# A nanobody at the surface of 3-oxoacyl-[acyl-carrier-protein] reductase

The target was 3-oxoacyl-[acyl-carrier-protein] reductase, an enzyme of fatty acid synthesis. The sequence used may represent one domain of the protein.

Target sequence: MLLKGKVALITGAGRGIGRAIALAFAREGAQVAVTGRNIDRLAQVVDEIRAGGGEAEAFTLDVTRESDALSVVEEVVGKWGSIDLLVNNAGVITYHTPVWETSPEQWDEVMNTNLRGIHLVCRAVTPQMIEREEGIIINIGSSSGRQPEGDFGAYVTSKWGVIGYTASLAHSLRPYGINVNGINPDWVDTDMARAYYPDGDPGWITGEQVAQAALYLAAHAPRLMTGQFIDLFGG

Starting nanobody (VHH) sequence: QVQLVESGGGLVQAGGSLRLSCAASGSGFIILYSGWYRQAPGKQRELVAAIDFFAPITYADSVKGRFTLSRDNAKNTVYLQMNSLKPEDTAVYYCNVDGAGDYWGQGTQVTVSS

Backbone model:
Amino acid sequence: MLLKGKVALITGAGRGIGRAIALAFAREGAQVAVTGRNIDRLAQVVDEIRAGGGEAEAFTLDVTRESDALSVVEEVVGKWGSIDLLVNNAGVITYHTPVWETSPEQWDEVMNTNLRGIHLVCRAVTPQMIEREEGIIINIGSSSGRQPEGDFGAYVTSKWGVIGYTASLAHSLRPYGINVNGINPDWVDTDMARAYYPDGDPGWITGEQVAQAALYLAAHAPRLMTGQFIDLFGG
Amino acid sequence: QVQLVESGGGLVQAGGSLRLSCAASGSGFIILYSGWYRQAPGKQRELVAAIDFFAPITYADSVKGRFTLSRDNAKNTVYLQMNSLKPEDTAVYYCNVDGAGDYWGQGTQVTVSS
């Protein structure tokens, strides 16, 4: 078990990539705080982890609310003593709209969740990591953090911002031995993705492959590997 | 702002079929997750079926083989085809979507008589 004795907090853990990471970390012996806005989805993930013999608990967390982040961190530390691993995965995407048709409200929604939300959760989590001089932060980006994609301007911007934020935080946390890295996944091969592109694409990946990259960053990455991204574009 | 319109519920005899639909309306909306949940009287809400852009379709064990989830991306509509209905399937069924925010429908009653 690669993560025995580790406490992980994962945002956006009720579905998709966040769920896949939560399941993988729990299988490797981590105690997992599964967090997100939808308590019913979180409860399902907790049930799956427990059915596999793992340990998890659900916490409602809206990453755009500082009070939620502070409260959840306090609860998780109170329950398990620390947060050793933080996975920032919560995010949203707007409809495909050109810049001149993207309202300020749509723009702010994406930026507040995908970028400001990472900052708020990091603000809540890093003090106890700094005090212990121990921790690993994994930020989930996107291929849209490396290249533009259609008319997803706010989303693309937010994901490029995650790369800059990761680099800056890694620099600041280096004296404390805390690594900050990320993963840029592309399309995941699912029934919904196949509804858009029935033939698929050789570059599509699975949620399990993203979880494998997260396990590498959490358990195996060299200490000097910080501020970096693993690009999972397939292909 | 997104509104969800659920339809297709009603009263049906055991062994019968119903098809639920959940249509999302609003501008600039991208659905990355669509799920159906149900809540029977005196019970907790439970997942029935979900489709996610980043994960395979999920079905509750109690409905596998009887229920089929599908969606029409162009209409932002998710469907739940419920076959071989049992009295135990009686519940209020709720649509849940996520993407640019987390939204729930008002619920639609399904009643299966013996």
């Amino acid at each position: 078990m690669l993560l025995k004795g580790k406490v992980a907090l994962i945002t956006g853990a009720g579905r998709g990539i966040g769920r896949a990471i939560a399941l993988a970390f729990a299988r490797e012996g981590a105690q997992v705080a599964v967090t997100g806005r939808n308590i019913d989805r979180l409860a399902q993930v907790v049930d799956e982890i427990r059915a596999g013999g793992g340990e998890a608990e659900a916490f409602t967390l809206d990453v755009t609310r500082e009070s939620d982040a502070l409260s959840v961190v306090e609860e998780v530390v109170g329950k398990w003593g620390s947060i050793d691993l933080l996975v920032n995965n919560a995010g949203v995407i707007t409809y495909h709209t050109p810049v001149w048709e993207t309202s300020p409200e749509q723009w702010d929604e994406v930026m507040n969740t995908n970028l400001r939300g990472i900052h708020l959760v990091c603000r809540a989590v890093t003090p106890q990591m700094i005090e212990r001089e121990e921790g690993i932060i994994i930020n989930i980006g996107s291929s849209s953090g490396r290249q533009p994609e259609g008319d997803f301007g706010a989303y693309v911007t937010s994901k490029w911002g995650v790369i800059g934020y990761t680099a800056s935080l890694a620099h600041s946390l280096r004296p404390y031995g805390i690594n900050v890295n990320g993963i840029n996944p592309d399309w995941v091969d699912t029934d919904m993705a196949r509804a858009y592109y029935p033939d698929g694409d050789p570059g599509w990946i699975t949620g399990e492959q993203v979880a494998q990259a997260a396990l590498y960053l959490a358990a195996h990455a060299p200490r000097l590997m910080t501020g970096q991204f693993i690009d999972l574009f397939g292909g | 702002q997104v509104q969800l319109v659920e339809s297709g519920g009603g009263l049906v005899q055991a062994g019968g079929s119903l098809r639920l639909s959940c249509a999302a309306s609003g501008s600039g909306f991208i659905i990355l997750y669509s799920g159906w949940y149900r809540q029977a009287p005196g019970k907790q809400r439970e997942l029935v079926a979900a489709i996610d852009f980043f994960a395979p379709i999920t079905y509750a064990d109690s409905v596998k083989g009887r229920f089929t989830l599908s969606r029409d991306n162009a209409k932002n509509t998710v469907y739940l085809q419920m076959n071989s209905l049992k009295p135990e399937d009686t519940a209020v069924y709720y649509c849940n979507v996520d993407g640019a925010g987390d939204y729930w429908g008002q619920g639609t009653q399904v009643t299966v008589s013996s």

The site spanned helices and loops of the target. It included a basic group (R15, R37 and R41), a loop running from G91 to Y95, and a stretch from W187 to Y196 rich in nonpolar side chains. Residues are numbered sequentially along each chain, not by an antibody scheme.

All structures and binding outcomes described here were predicted by computation, and none was measured experimentally. Each trial was compared with the baseline, the best design up to that point. Mutations always refer to the binder.

## 1. Y33E/D52V

Y33E/D52V, in CDR1 and CDR2, scored far below the starting design. Binder Y33 had rested against target R15 and R41, while binder D52 had formed a salt bridge with R15 and a hydrogen bond to the backbone of target G16. The variant could not be placed reliably. Removing an aromatic face and a hydrogen-bonding carboxylate could both have been costly, but their effects were not separated.

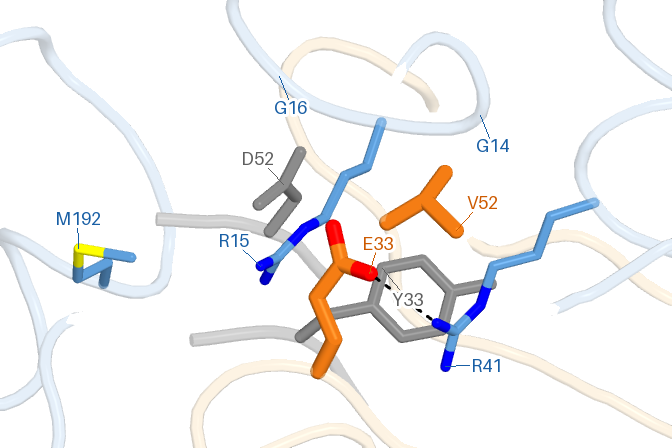
Y33E/D52V is shown with old side chains in gray, new ones in orange, and target G14, R15, G16, R41 and M192 in blue. Each close-up shows one of several predicted models, with close polar atoms joined by dashes; the text goes by what most predictions agree on, which may be fewer bonds.

## 2. D52Y

With D52Y alone, predicted affinity was far lower, and the starting design remained the baseline. No dependable binding geometry emerged. Tyrosine lacks the charge that had paired with target R15, and its ring was probably too large for the space where aspartate had met the target's G16 backbone.

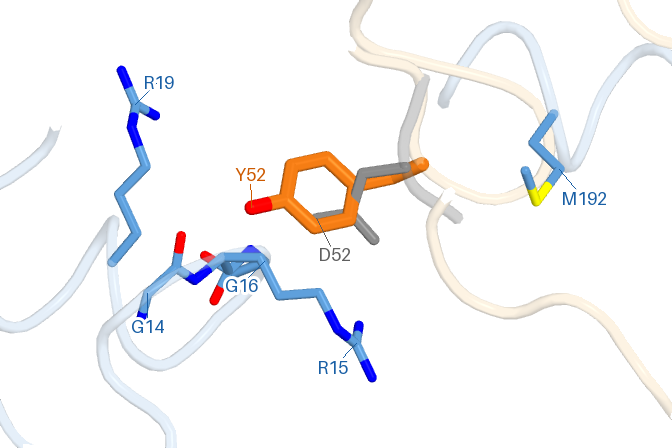
D52Y is overlaid on the earlier design's pose near target G14, R15, G16, R19 and M192.

## 3. Y33W/A55L

Y33W/A55L scored above the baseline and replaced it. Tryptophan kept the contacts that tyrosine had made with target R15 and R41. In CDR2, alanine had only grazed target G16 and T190, whereas leucine lay against G16 and R19.

Elsewhere, binder F29 gained contact with target V92 and V110, and binder I30 formed a backbone hydrogen bond with target I93. Binder D52 lost its packing and salt bridge with target R15. The added contacts may have outweighed that loss, although neither mutation could be credited alone.

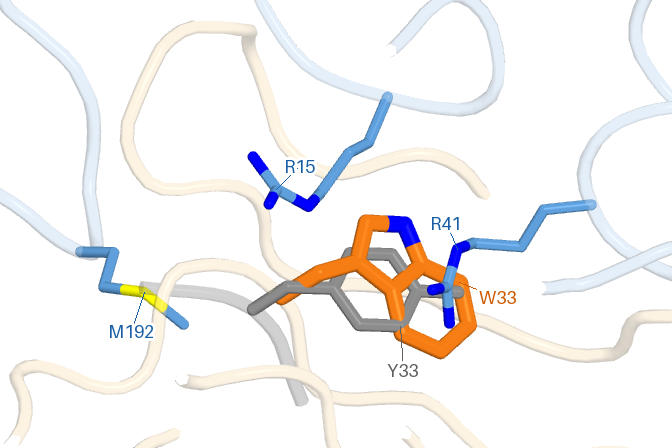
Y33W is shown beside target R15, R41 and M192.

## 4. W33Q/A100T

The predicted effect of W33Q/A100T was strongly negative, and neither mutation was kept. Binder W33 had lain against target R15 and R41, and A100 in CDR3 against target E109. The variant gave no trustworthy pose. Glutamine lacks the aromatic face that suits arginine, a plausible cause, but the branched threonine may also have interfered.

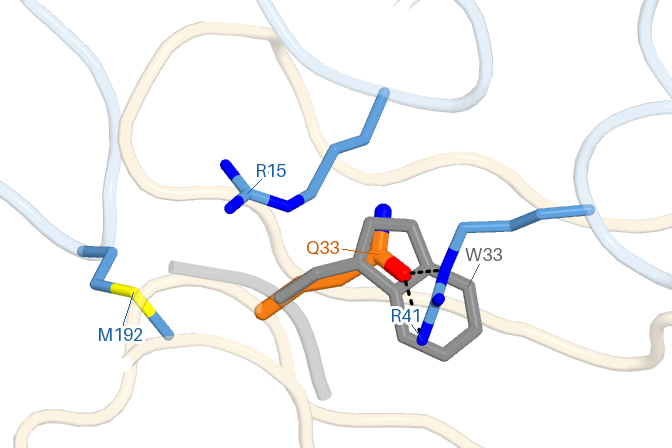
W33Q is shown with target R15, R41 and M192.

## 5. L32Y

L32Y in CDR1 made the nanobody much less likely to bind, by the model, and was set aside. Tyrosine touched target R15 and I93, just as leucine had. However, nearby binder F29 lost contact with target V92, Q106 and E109, which suggested that accommodating the larger ring disturbed another part of the loop.

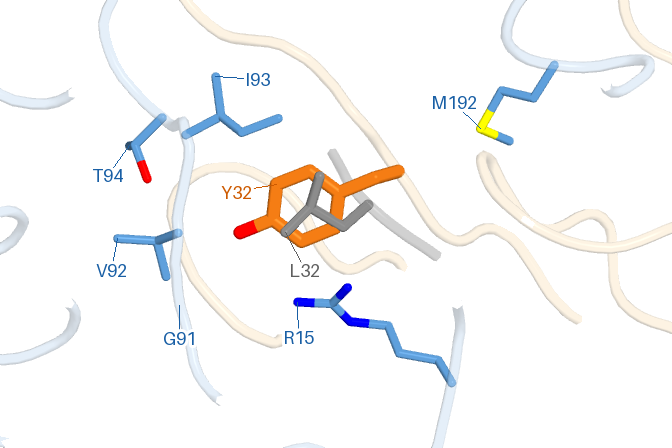
L32Y appears among target R15, G91, V92, I93, T94 and M192.

## 6. G99T

G99T in CDR3 gave higher predicted affinity and was carried forward with Y33W/A55L. Glycine had only brushed target R37 and V92, and threonine made no persistent contact at all. Beside it, binder A100 shifted from target E109 to V92, while binder D98 lost its packing against target R41.

Direct contacts did not explain the gain. Threonine restricts a backbone more than glycine does, so it may have steadied the loop with A100 facing a nonpolar partner.

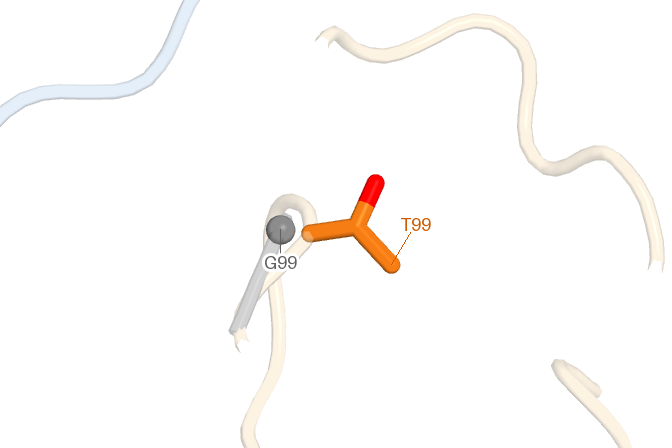
G99T is shown with no target residue close enough to be drawn.

## 7. F54V/G101D

F54V/G101D scored far below the baseline and was dropped. In CDR2, F54 had nestled against target G16, I17 and V188, while G101 in CDR3 had made marginal contact with target R37. Aspartate might seem a good match for that arginine, but there was no reliable complex in which to assess the pairing. The shorter reach of valine or the loss of a flexible glycine could each have contributed.

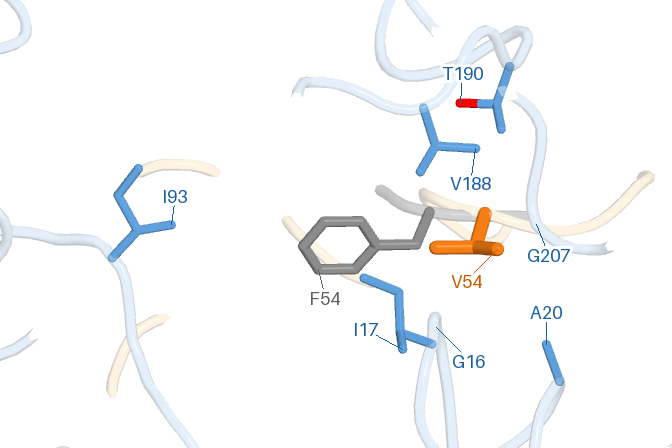
F54V is shown with target residues including G16, I17, A20 and V188.

## 8. I31V

I31V in CDR1 left predicted affinity about the same, and the baseline kept isoleucine. Both residues formed a hydrogen bond to target Y196 through their backbone. That bond did not involve the binder's side chain, which probably explained why removing one carbon mattered so little.

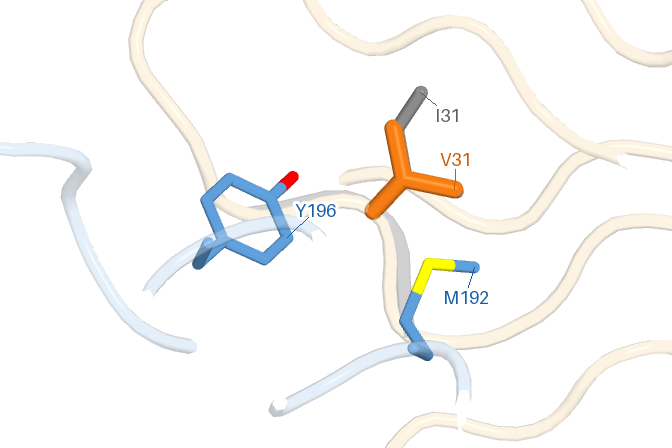
I31V is shown beside target M192 and Y196.

## 9. L55E

L55E had a large negative predicted effect, so leucine stayed. Glutamate preserved the contact with target G16 and replaced leucine's packing against target R19 with a salt bridge.

CDR1 also rearranged. The backbone hydrogen bond of binder G28 moved from target Y95 to H96, binder I30 gained one with target T94, and binder F29 lost target V92 and I93 while gaining Y95. The new ion pair apparently could not repay the lost packing and the cost of stripping water from a carboxylate.

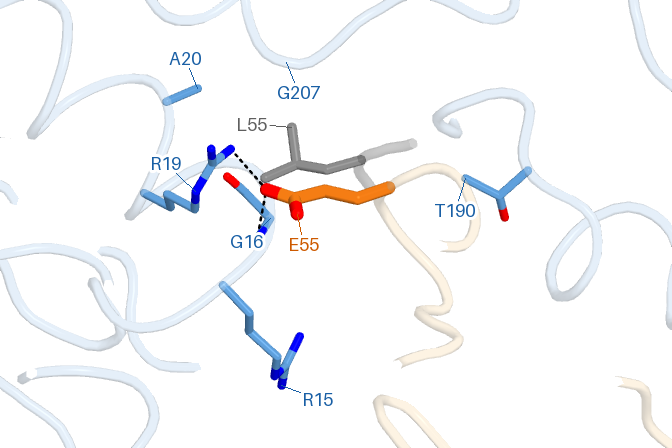
L55E appears with target R15, G16, R19, A20, T190 and G207.

## 10. F29R/I57V

Predicted affinity was far lower for F29R/I57V, and the baseline stood. In CDR1, F29 had covered target V92, I93, T94, Q106, E109 and V110. Arginine instead touched and hydrogen-bonded to target Y95 and formed a salt bridge with E109. In CDR2, valine kept isoleucine's contact with target D191.

Binder I30 lost its backbone bond to target I93 and its contact with Y95, although binder I30, L32 and D98 gained contacts with target F152, V92 and R15, respectively. Losing the broad footprint of phenylalanine seemed the likelier cause, but F29R was not tested alone.

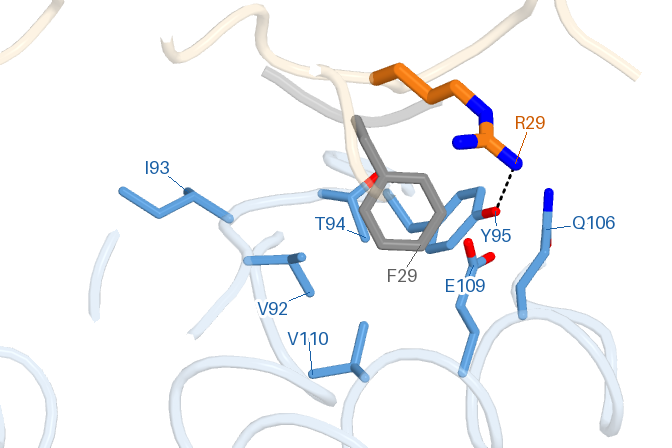
F29R is shown with target V92, I93, T94, Y95, Q106, E109 and V110.

## 11. W33F/D52W

W33F/D52W was far less likely to bind, by the model, and was not retained. In the baseline, binder W33 met target R15 and R41, and binder D52 still hydrogen-bonded to the target's G16 backbone. The variant's placement was uncertain. Phenylalanine preserved an aromatic ring, whereas tryptophan put bulk in place of a small polar group. The result resembled that of D52Y, though a cost from W33F could not be excluded.

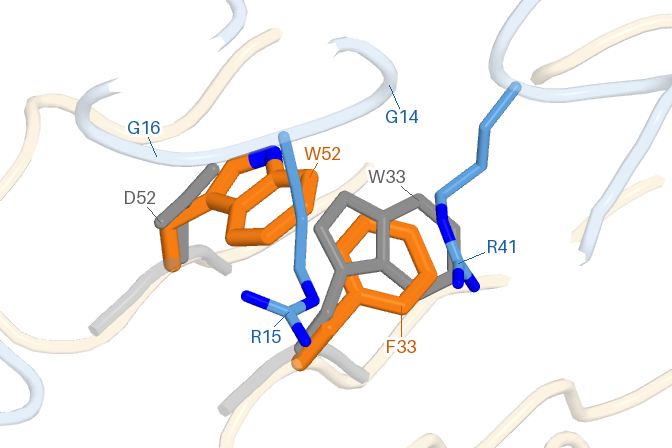
W33F/D52W is overlaid on the earlier design's pose beside target G14, R15, G16 and R41.

## 12. F54Y

F54Y scored far below the baseline, which kept phenylalanine. The mutation added only a hydroxyl to the ring that had contacted target G16, I17 and V188, yet no convincing pose remained. This largely nonpolar spot may have offered the hydroxyl neither room nor a hydrogen-bonding partner.

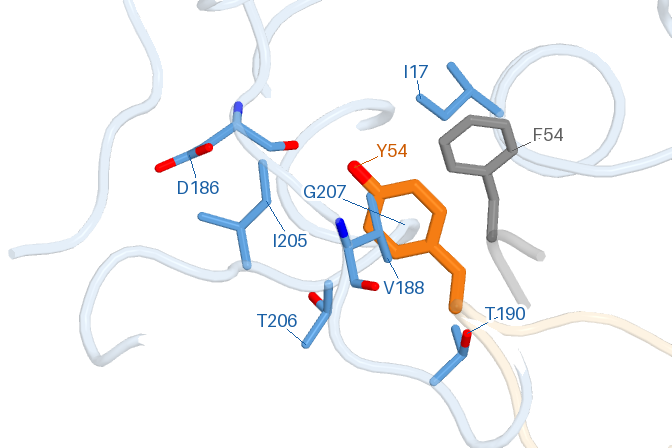
F54Y is laid onto the earlier design's pose among target residues including I17, D186, V188 and I205.

## 13. F53Y

For F53Y, also in CDR2, the predicted effect was strongly negative, and the baseline was unchanged. Binder F53 had sat among target W187, M192, A193 and Y196, with its backbone hydrogen-bonded to target T190. The tyrosine variant could not be positioned with confidence. A polar tip on the ring was presumably a poor fit for these hydrophobic neighbors.

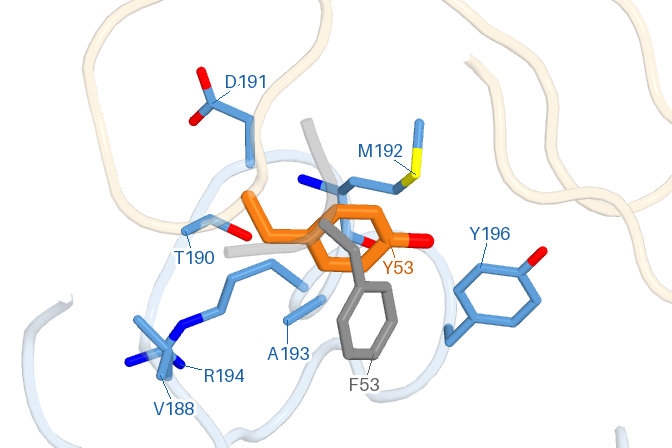
F53Y is superimposed on the earlier design's pose near target residues including T190, M192, A193 and Y196.

## 14. F54A

F54A gave much lower predicted affinity and was discarded. No reliable complex was obtained, and a methyl group was unlikely to span target G16, I17 and V188 as the ring had. Together with F54Y, this suggested a requirement for both the size and the nonpolar character of phenylalanine, a reading also consistent with F54V/G101D.

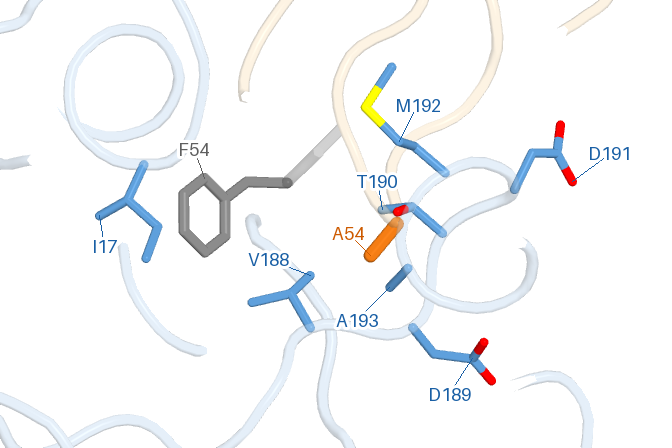
F54A is overlaid on the earlier design's pose with target I17 and the segment from V188 to A193.

## 15. W33Y/S34E

W33Y/S34E in CDR1 scored above the baseline and took its place. Tyrosine, the starting residue, maintained tryptophan's contacts with target R15 and R41. Serine had scarcely reached target M192, whereas the longer glutamate settled against it. Extra negative charge near the target's arginines may also have helped, although no salt bridge from binder E34 was seen. The share of each mutation remained unresolved.

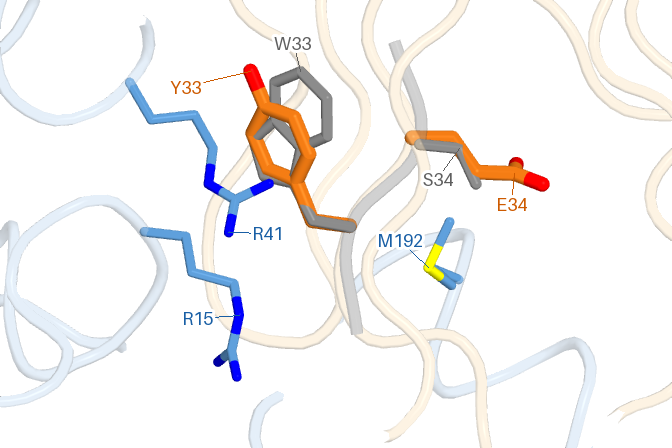
W33Y/S34E is shown beside target R15, R41 and M192.

## 16. D98E

D98E in CDR3 scored about level with the baseline, which kept aspartate. Both acids touched target R15 and formed salt bridges with R15, R37 and R41. Glutamate added packing against R41, and binder A100 gained a backbone hydrogen bond to target R37 and contact with E109. These additions brought no clear predicted benefit, suggesting that the shared charge mattered more than side-chain length.

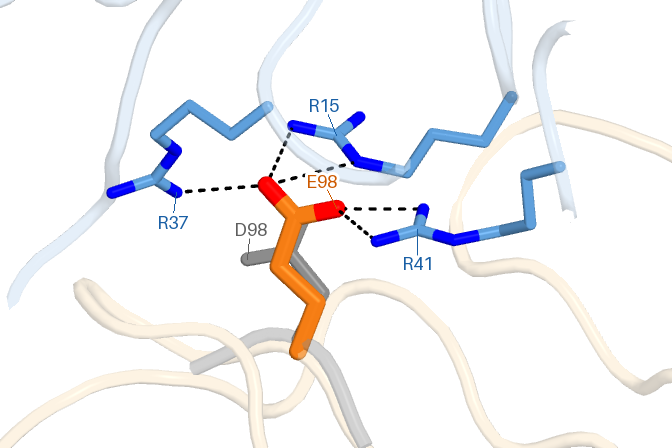
D98E is shown with target R15, R37 and R41.

## What the predictions favor

The best design in the series carried S34E/A55L/G99T, with position 33 back at tyrosine. It scored far above the starting design, and its interface was predicted with confidence.

Final sequence: QVQLVESGGGLVQAGGSLRLSCAASGSGFIILYEGWYRQAPGKQRELVAAIDFFLPITYADSVKGRFTLSRDNAKNTVYLQMNSLKPEDTAVYYCNVDTAGDYWGQGTQVTVSS

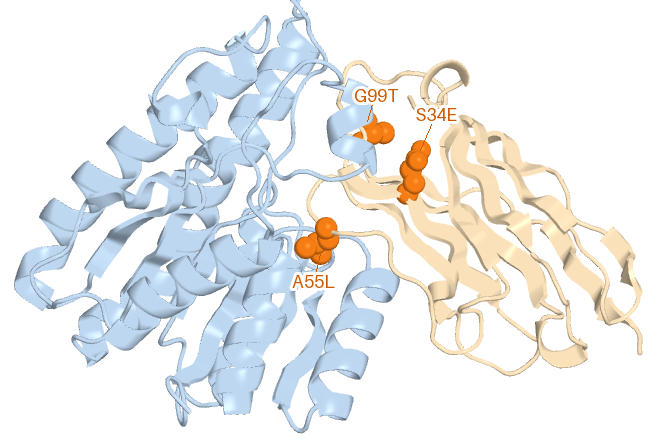
The whole final complex is shown with the target in pale blue, the binder in pale orange, and side chains that differ from the start as orange spheres.

The predictions favor closely fitted nonpolar side chains in CDR2: F53 against target W187, M192, A193 and Y196, F54 against target G16, I17 and V188, and L55 against target G16 and R19. In CDR1, they favor leucine at 32 and probably phenylalanine at 29, with the backbones of binder G28 and I30 bonded to target Y95 and I93.

Around the target's arginines, the preferred binder has tyrosine or tryptophan at 33, either acid at 98, and aspartate at 52 to meet the target's G16 backbone. Threonine is preferred to glycine at 99, while glutamate at 34 has support only as part of a pair. Binder N96 and D102 also engaged target N38 and R41, and the framework met target D40 and Q44, but those positions were not varied.

The predictions argue against large rings at binder positions 32 and 52, a ring hydroxyl at 53 or 54, and a small residue at 54. They also disfavor trading nonpolar packing for a salt bridge at 55, and probably at 29.